User: How can a small binder grip a surface where greasy and aromatic side chains lie among charged ones that prefer water? My target is a DUF2441 domain-containing protein from Bacillota, and the binder is a 63-residue minibinder.

Target: MNQLNYIKEEATVYHVVTERPMYEGQSIVFDDEHHNSVYHRVMTCKRILAGENVTGDLADFIRTDLDKWSKVTYRELSLEKVRKEEFPQYPSRMACLYTSQTLNEAKQWAKFFEEIGRNVFSIVKLKVNGSIFSGDACNCFDGVSEESVNDLKSRNYWRIARLYDNPVIETLVNGEILVDKIIEEYR

Starting binder: MFFDDDDLDVSKESFEKALRKQYKKAKKGDKKKVLSFFKMVANFYGMSEEFEKLSKKVKKEFD

Co-folded model of the target and the binder:
Amino acid sequence: MNQLNYIKEEATVYHVVTERPMYEGQSIVFDDEHHNSVYHRVMTCKRILAGENVTGDLADFIRTDLDKWSKVTYRELSLEKVRKEEFPQYPSRMACLYTSQTLNEAKQWAKFFEEIGRNVFSIVKLKVNGSIFSGDACNCFDGVSEESVNDLKSRNYWRIARLYDNPVIETLVNGEILVDKIIEEYR
Amino acid sequence: MFFDDDDLDVSKESFEKALRKQYKKAKKGDKKKVLSFFKMVANFYGMSEEFEKLSKKVKKEFD
């Protein structure tokens, strides 16, 4: 398992582009003021679970399967709370890009995404000036309303606990991210 | 802001179809890796309970 979990210097990672096309020279920032789609889903769902009358397309989407999205929300809130308290050197899962440390890993992810029906636009090489964390995605869990249960599992995620024989590595990066090169284009 | 609604969801139906296809196709030594990838997807989308049920079903059917 790769242990490149904190870097102050520029690093190279690979990203499978599934949301919107990226272009060479594009600059992307994730930090305390710049959040990803996970953040927006989690915070919208949190407001719904608190009994607020949240409206809009995202809220409507979340309500189509509130049970599912509540499990995601409880998990991600716990992961962020534990990160802030015990692992503040690592990127927030809600303010990061999900990447791979090697091109071969990225190609495996791209193939997998296509097999489950997600559009893949490209694989890009990124240069990152920020924090990096490589962990086992299989350590993610369905959150429950009992916070102490979630927090125990969240610590296992950030400690890279060896709970499973076949880890699936995900590499979180934040800070200043430059799209250095489009390695492959799919559509 | 970085937002893409197309990436917000994997349907339970498409998840099951993909899992069955990939598990059946995988060589014996690769089946555990297939399950790990689908476990990760299930976890990410809050479908861990569905995955556990499906995992048992595909093992019974194809092992």

Expert: It has to cover nonpolar surface while leaving polar groups a partner or access to water. No binder here has been made or tested; all structures and outcomes are computed.

User: True or false: the binder substitution M47H, in helix 3, weakens binding.

Expert: True, it is predicted to bind less tightly. The binder's M47 rests against target K68. Histidine may suit that lysine's hydrocarbon stem less well than flexible methionine, but the variant cannot be placed reliably, so the cause is uncertain. The starting design stays.

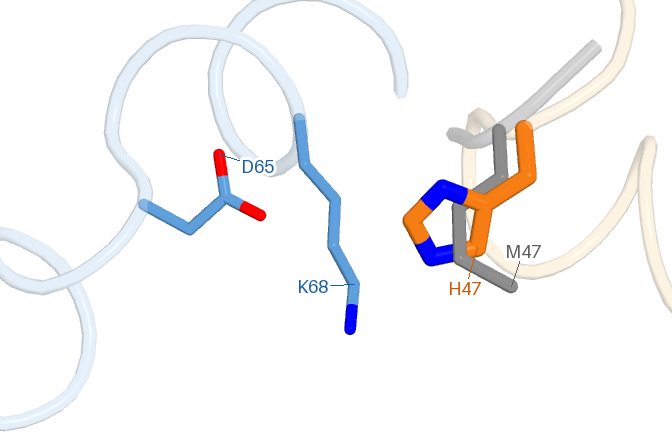
M47H near target D65 and K68, with the old side chain gray, the new one orange and target residues blue. Each close-up shows one of several predicted models, with close polar atoms joined by dashes; the text follows the consensus of the predictions, so the two can differ.

User: Evaluate the effect of S36L/F44W/G46N on affinity.

Expert: Predicted affinity decreases, so all three are dropped. In helix 2, binder S36 hydrogen-bonds to the backbone of target N166, and the backbone of binder F44 to target R75. The binder's loop residue G46 only grazes the target. Losing a hydroxyl or adding bulk could hurt, but without a dependable pose, no single substitution can be blamed.

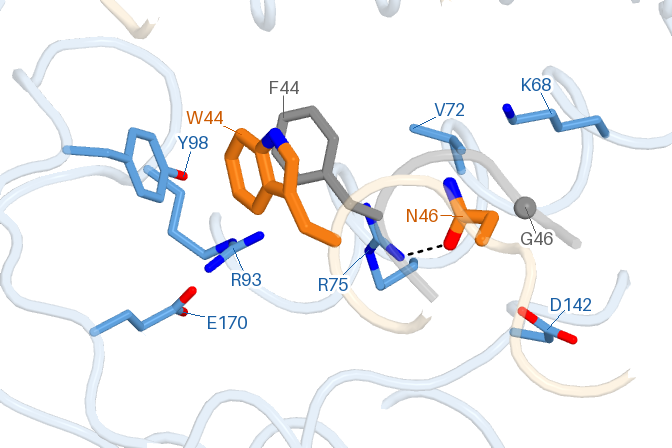
F44W and G46N near target K68, R75, Y98 and D142.

User: Were the binder to carry F37Y/V41A/F44Y, all in helix 2, how would it fare?

Expert: It is predicted to be on par with the start, which stays. Binder Y37 and Y44 gain hydrogen bonds to target Q108 and E170 respectively, and binder A41 still touches target F112, while binder Y45 leaves target W69. The new bonds may only repay the cost of shedding water.

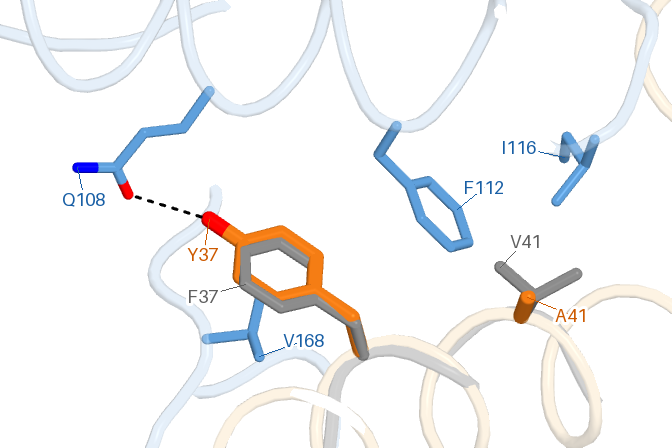
F37Y and V41A with target Q108, F112, I116 and V168.

User: Is D7F likely to make the binder stickier?

Expert: Yes, it is predicted to be stickier, and becomes the best design so far. In the binder's N-terminal loop, D7 pairs with target R118 but sits near negatively charged target E19. Phenylalanine instead lies against target D57, L58 and F61, while binder D5 takes over the salt bridge. The gain plausibly comes from covering a largely nonpolar patch as the loop rearranges.

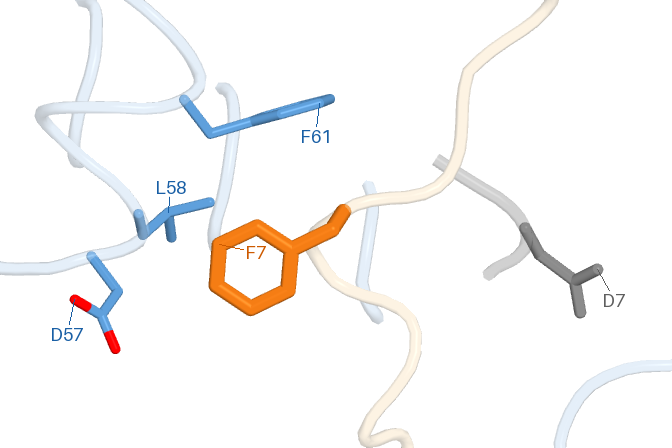
D7F with target D57, L58 and F61, the old binder overlaid on the new pose.

User: True or false: adding M40A, in helix 2, loosens binding.

Expert: False; predicted binding is far tighter, and M40A is carried forward. Methionine touches target W109, A137 and V168, and alanine keeps the latter two. Binder N43 gains a hydrogen bond to the backbone of target A137, and binder F44 meets target V38. This suggests that a small side chain lets the helix settle more snugly.

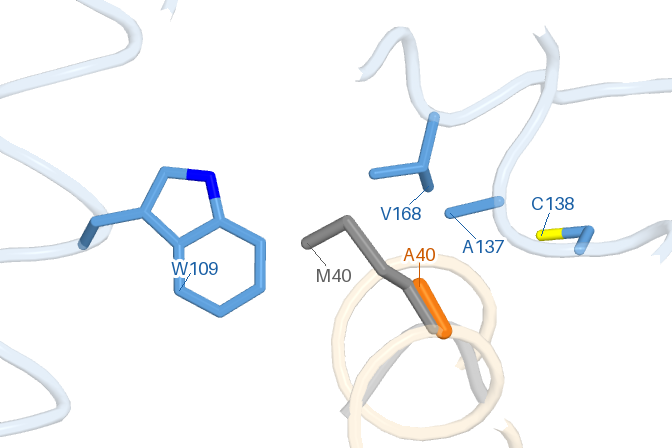
M40A with target W109, A137, C138 and V168.

User: What does D5N/V41I/E50P do to affinity?

Expert: Nothing discernible is predicted, so the set is left behind. The substitutions at loop position 5 and helix 3 position 50 remove negative charges near target E19 and D142. Binder I41 keeps target W109 and trades target F112 for I116. Binder D6 loses its hydrogen bond to target H40, so gains and losses may cancel.

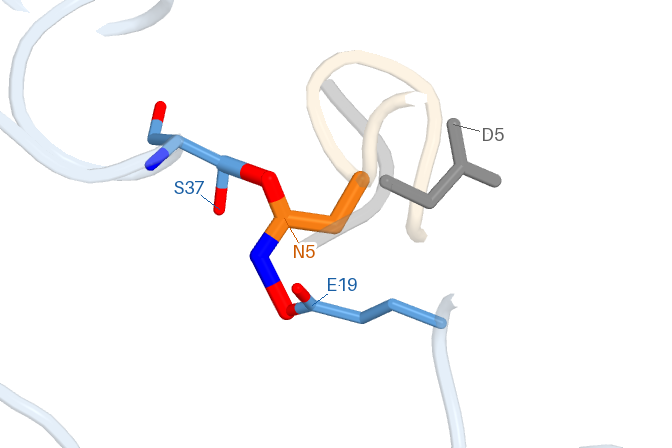
D5N with target E19 and S37.

User: How would F2P fare against the best design so far?

Expert: About equally, by prediction, so F2 stays. At this loop position phenylalanine only brushes target R20, and proline only brushes target T18 and F113. Neither side chain seems to contribute much.

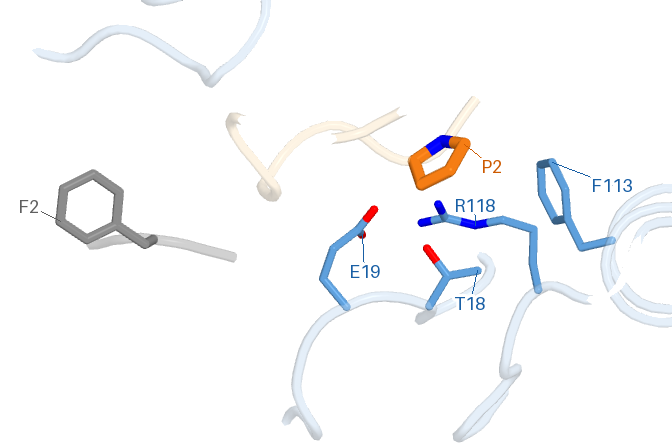
F2P near target T18 and F113, the old binder overlaid on the new pose.

User: Is K39R, in helix 2, likely to add stickiness?

Expert: No, modelled binding is unchanged, and K39 stays this round. Both long, positive side chains lie against target C138 and Y164, apparently doing the same job.

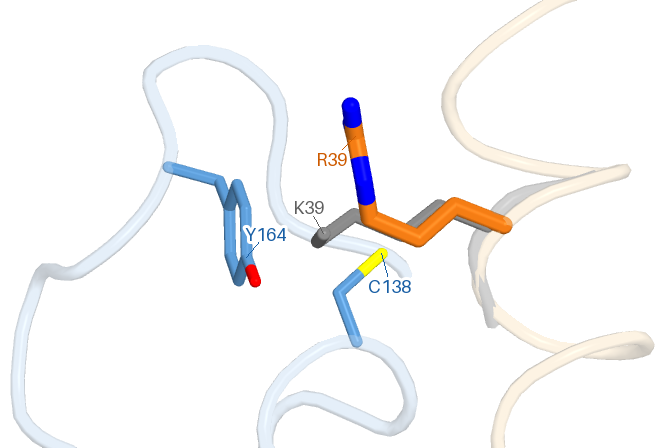
K39R with target C138 and Y164.

User: True or false: the L8W variant binds less tightly.

Expert: False; computed binding is roughly equal, and L8 stays. This loop leucine rests on target R118, and tryptophan also reaches target I116 and G117. However, binder F3 and D6 lose contacts with target I28 and H40 respectively, perhaps offsetting the wider coverage.

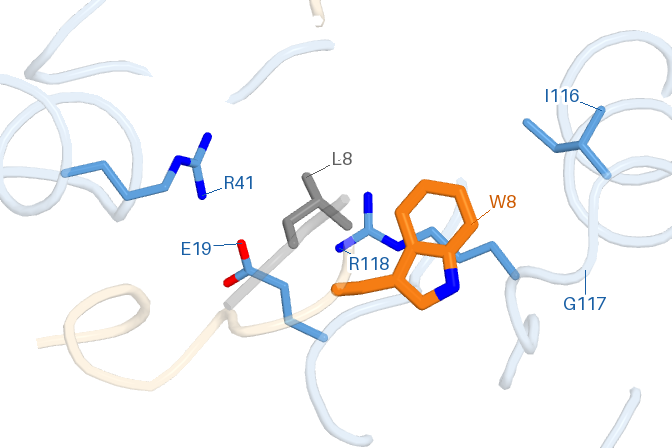
L8W with target I116, G117 and R118.

User: Evaluate the effect of Q22F/K39R/Y45F.

Expert: Predicted affinity increases, making this the best design so far. In helix 1, binder Q22 hydrogen-bonds to target E115, whereas phenylalanine lies against target K111 and E115, probably on their hydrocarbon stems. Binder R39 keeps the lysine's contacts, and position 45 in helix 2 remains peripheral. Since K39R alone looks neutral, Q22F is a plausible contributor, but its effect cannot be separated from the others.

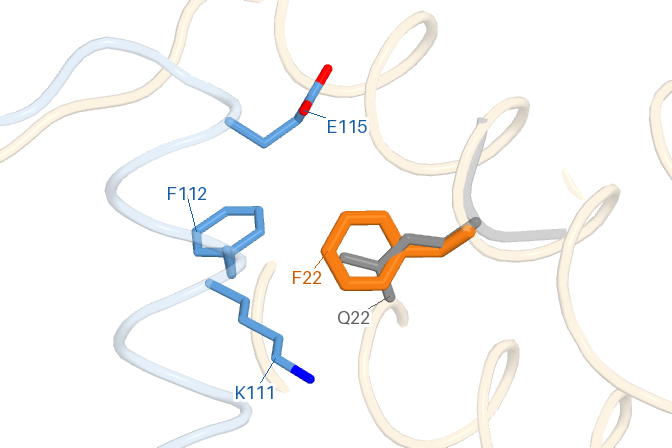
Q22F with target K111, F112 and E115.

User: Were that design to carry F22Y, how would it do?

Expert: It is expected to bind about as well, so F22 stays. Tyrosine keeps the contact with target E115 but not K111, and its hydroxyl shows no new hydrogen bond. Either ring seems acceptable.

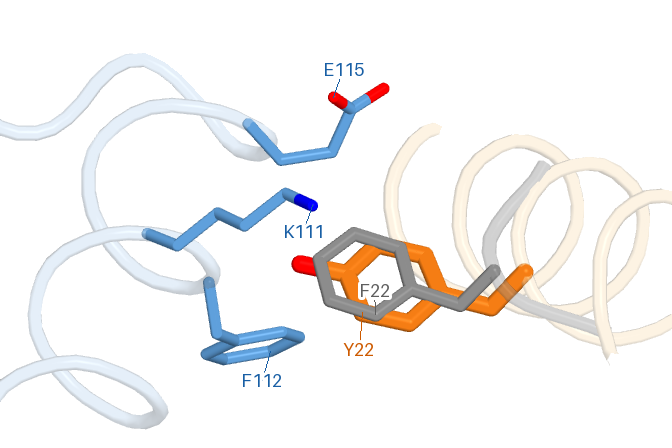
F22Y with target K111, F112 and E115.

User: Is F3I, in the N-terminal loop, likely to tighten the grip?

Expert: No, predicted binding is unchanged, and F3 stays. Phenylalanine touches target M22 and I28. Isoleucine instead meets target N36 and Y98, with a backbone hydrogen bond to target S37. The loop may have comparably good ways to settle.

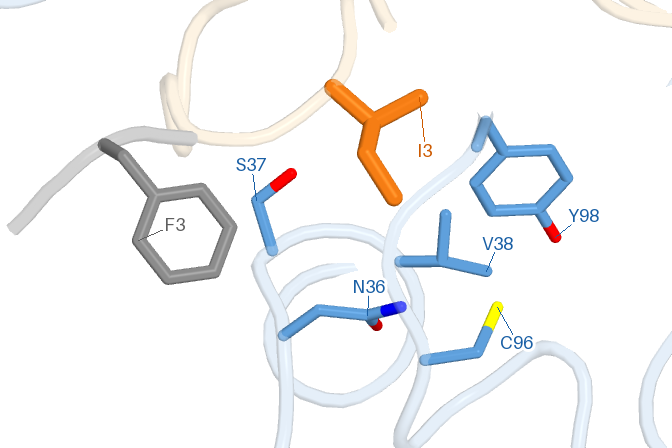
F3I with target N36, S37 and Y98, the old binder overlaid on the new pose.

User: True or false: L8M weakens binding.

Expert: False; modelled binding is roughly equal, so leucine remains. Methionine, also nonpolar, rests on target R118 as leucine does. Binder M1 and F2 pick up target W109 while binder F3 leaves target M22, with no evident net benefit.

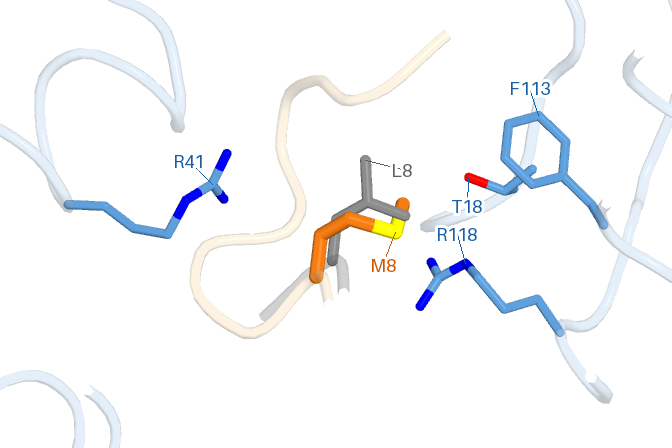
L8M with target T18, R41, F113 and R118.

User: How does K32S, in helix 2, affect affinity?

Expert: No discernible effect is predicted, and K32 stays. Lysine hardly reaches target N166, while serine hydrogen-bonds to it. Binder D4 loses a hydrogen bond to target S37, which may even things out.

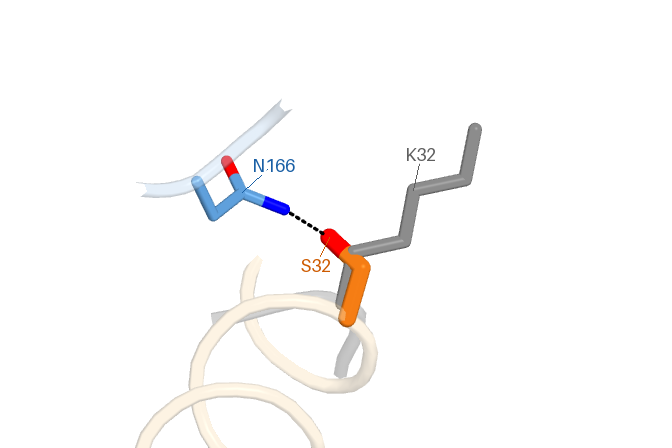
K32S with target N166.

User: How would the binder fare with K32T/F38L/E50D?

Expert: On par, by prediction, so none is kept. Binder position 32 still only skims target N166, and in helix 2, L38 covers target F112 as phenylalanine does. The shorter D50 no longer sits near the like charge of target D142, but finds no lasting partner.

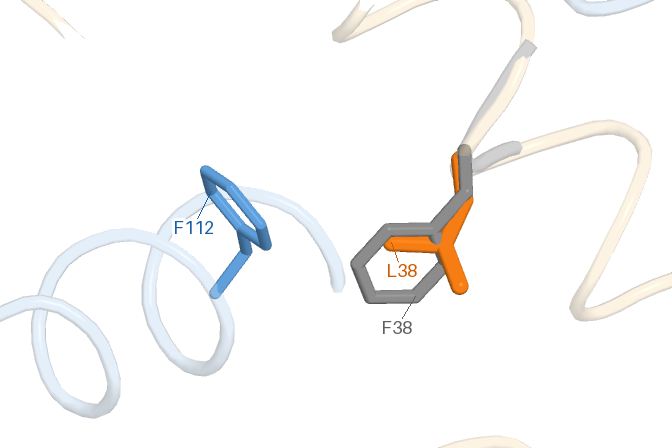
F38L with target F112.

User: Is D5Y/A40Y/F45D likely to make it stickier?

Expert: No, it is predicted to be far less sticky, and is discarded. Binder Y5 loses the aspartate's salt bridge to target R118 and its backbone hydrogen bonds to target E19, S37 and R41. Binder Y40 reaches target W109 and hydrogen-bonds to target E170, but restores bulk where alanine outperforms methionine. Binder D45 puts a charge near target K68 and V72 without forming a salt bridge. Any of these could contribute.

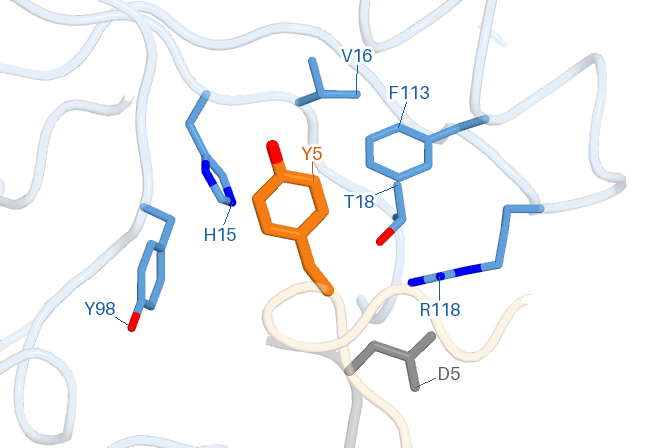
D5Y near target T18, F113 and R118, the old binder overlaid on the new pose.

User: True or false: the M1F variant binds less tightly.

Expert: False; predicted binding is about equal, and M1 stays. The binder's first residue moves from target F30 to V29, seemingly swapping one nonpolar contact for another.

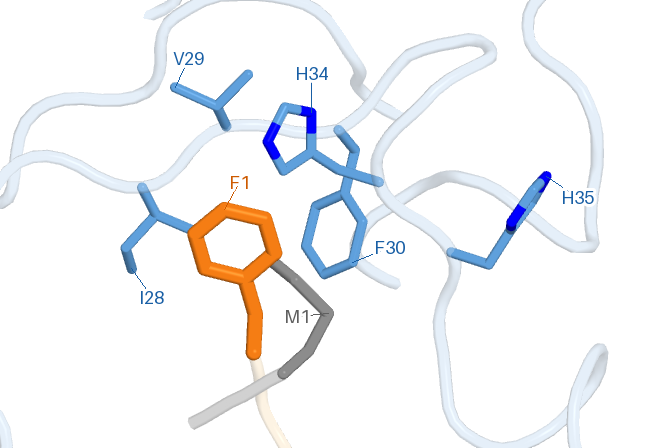
M1F with target I28, V29 and F30.

User: Which design is best overall?

Expert: The one carrying D7F/Q22F/K39R/M40A/Y45F, predicted to bind far better than the start, with a confidently modelled interface.

Final binder: MFFDDDFLDVSKESFEKALRKFYKKAKKGDKKKVLSFFRAVANFFGMSEEFEKLSKKVKKEFD

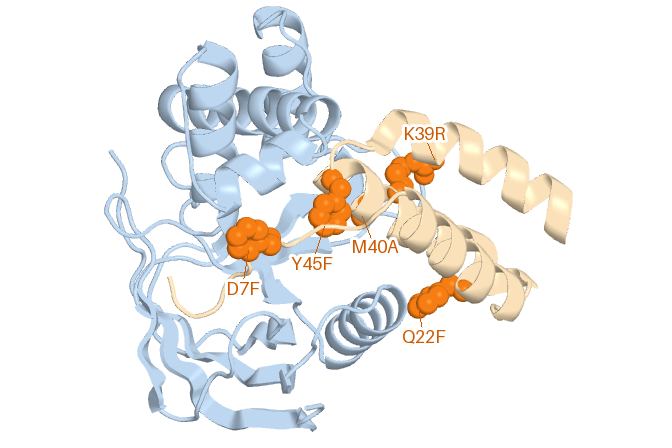
The final complex, with the target pale blue, the binder pale orange and side chains that differ from the start as orange spheres.

User: What does this target want from a binder?

Expert: The predictions favor a closely seated helix 2, with small A40 against target A137 and V168, and nonpolar side chains at binder positions 37, 38 and 41 around target F112. Hydrogen bonds flank this core, from binder S36 to target N166, binder N43 to target R75, C138 and C140, and binder S48 to target D142.

In the binder's loop, they favor phenylalanine at 7 against target L58 and F61, with aspartate at 5 paired to target R118. An aromatic ring at binder position 22 also fits, though its benefit is not isolated.

They disfavor histidine at binder position 47, methionine and probably other bulky residues at 40, and the combinations S36L/F44W/G46N and D5Y/A40Y/F45D. Extra hydrogen bonds or swaps among the binder's first three residues bring no clear predicted gain.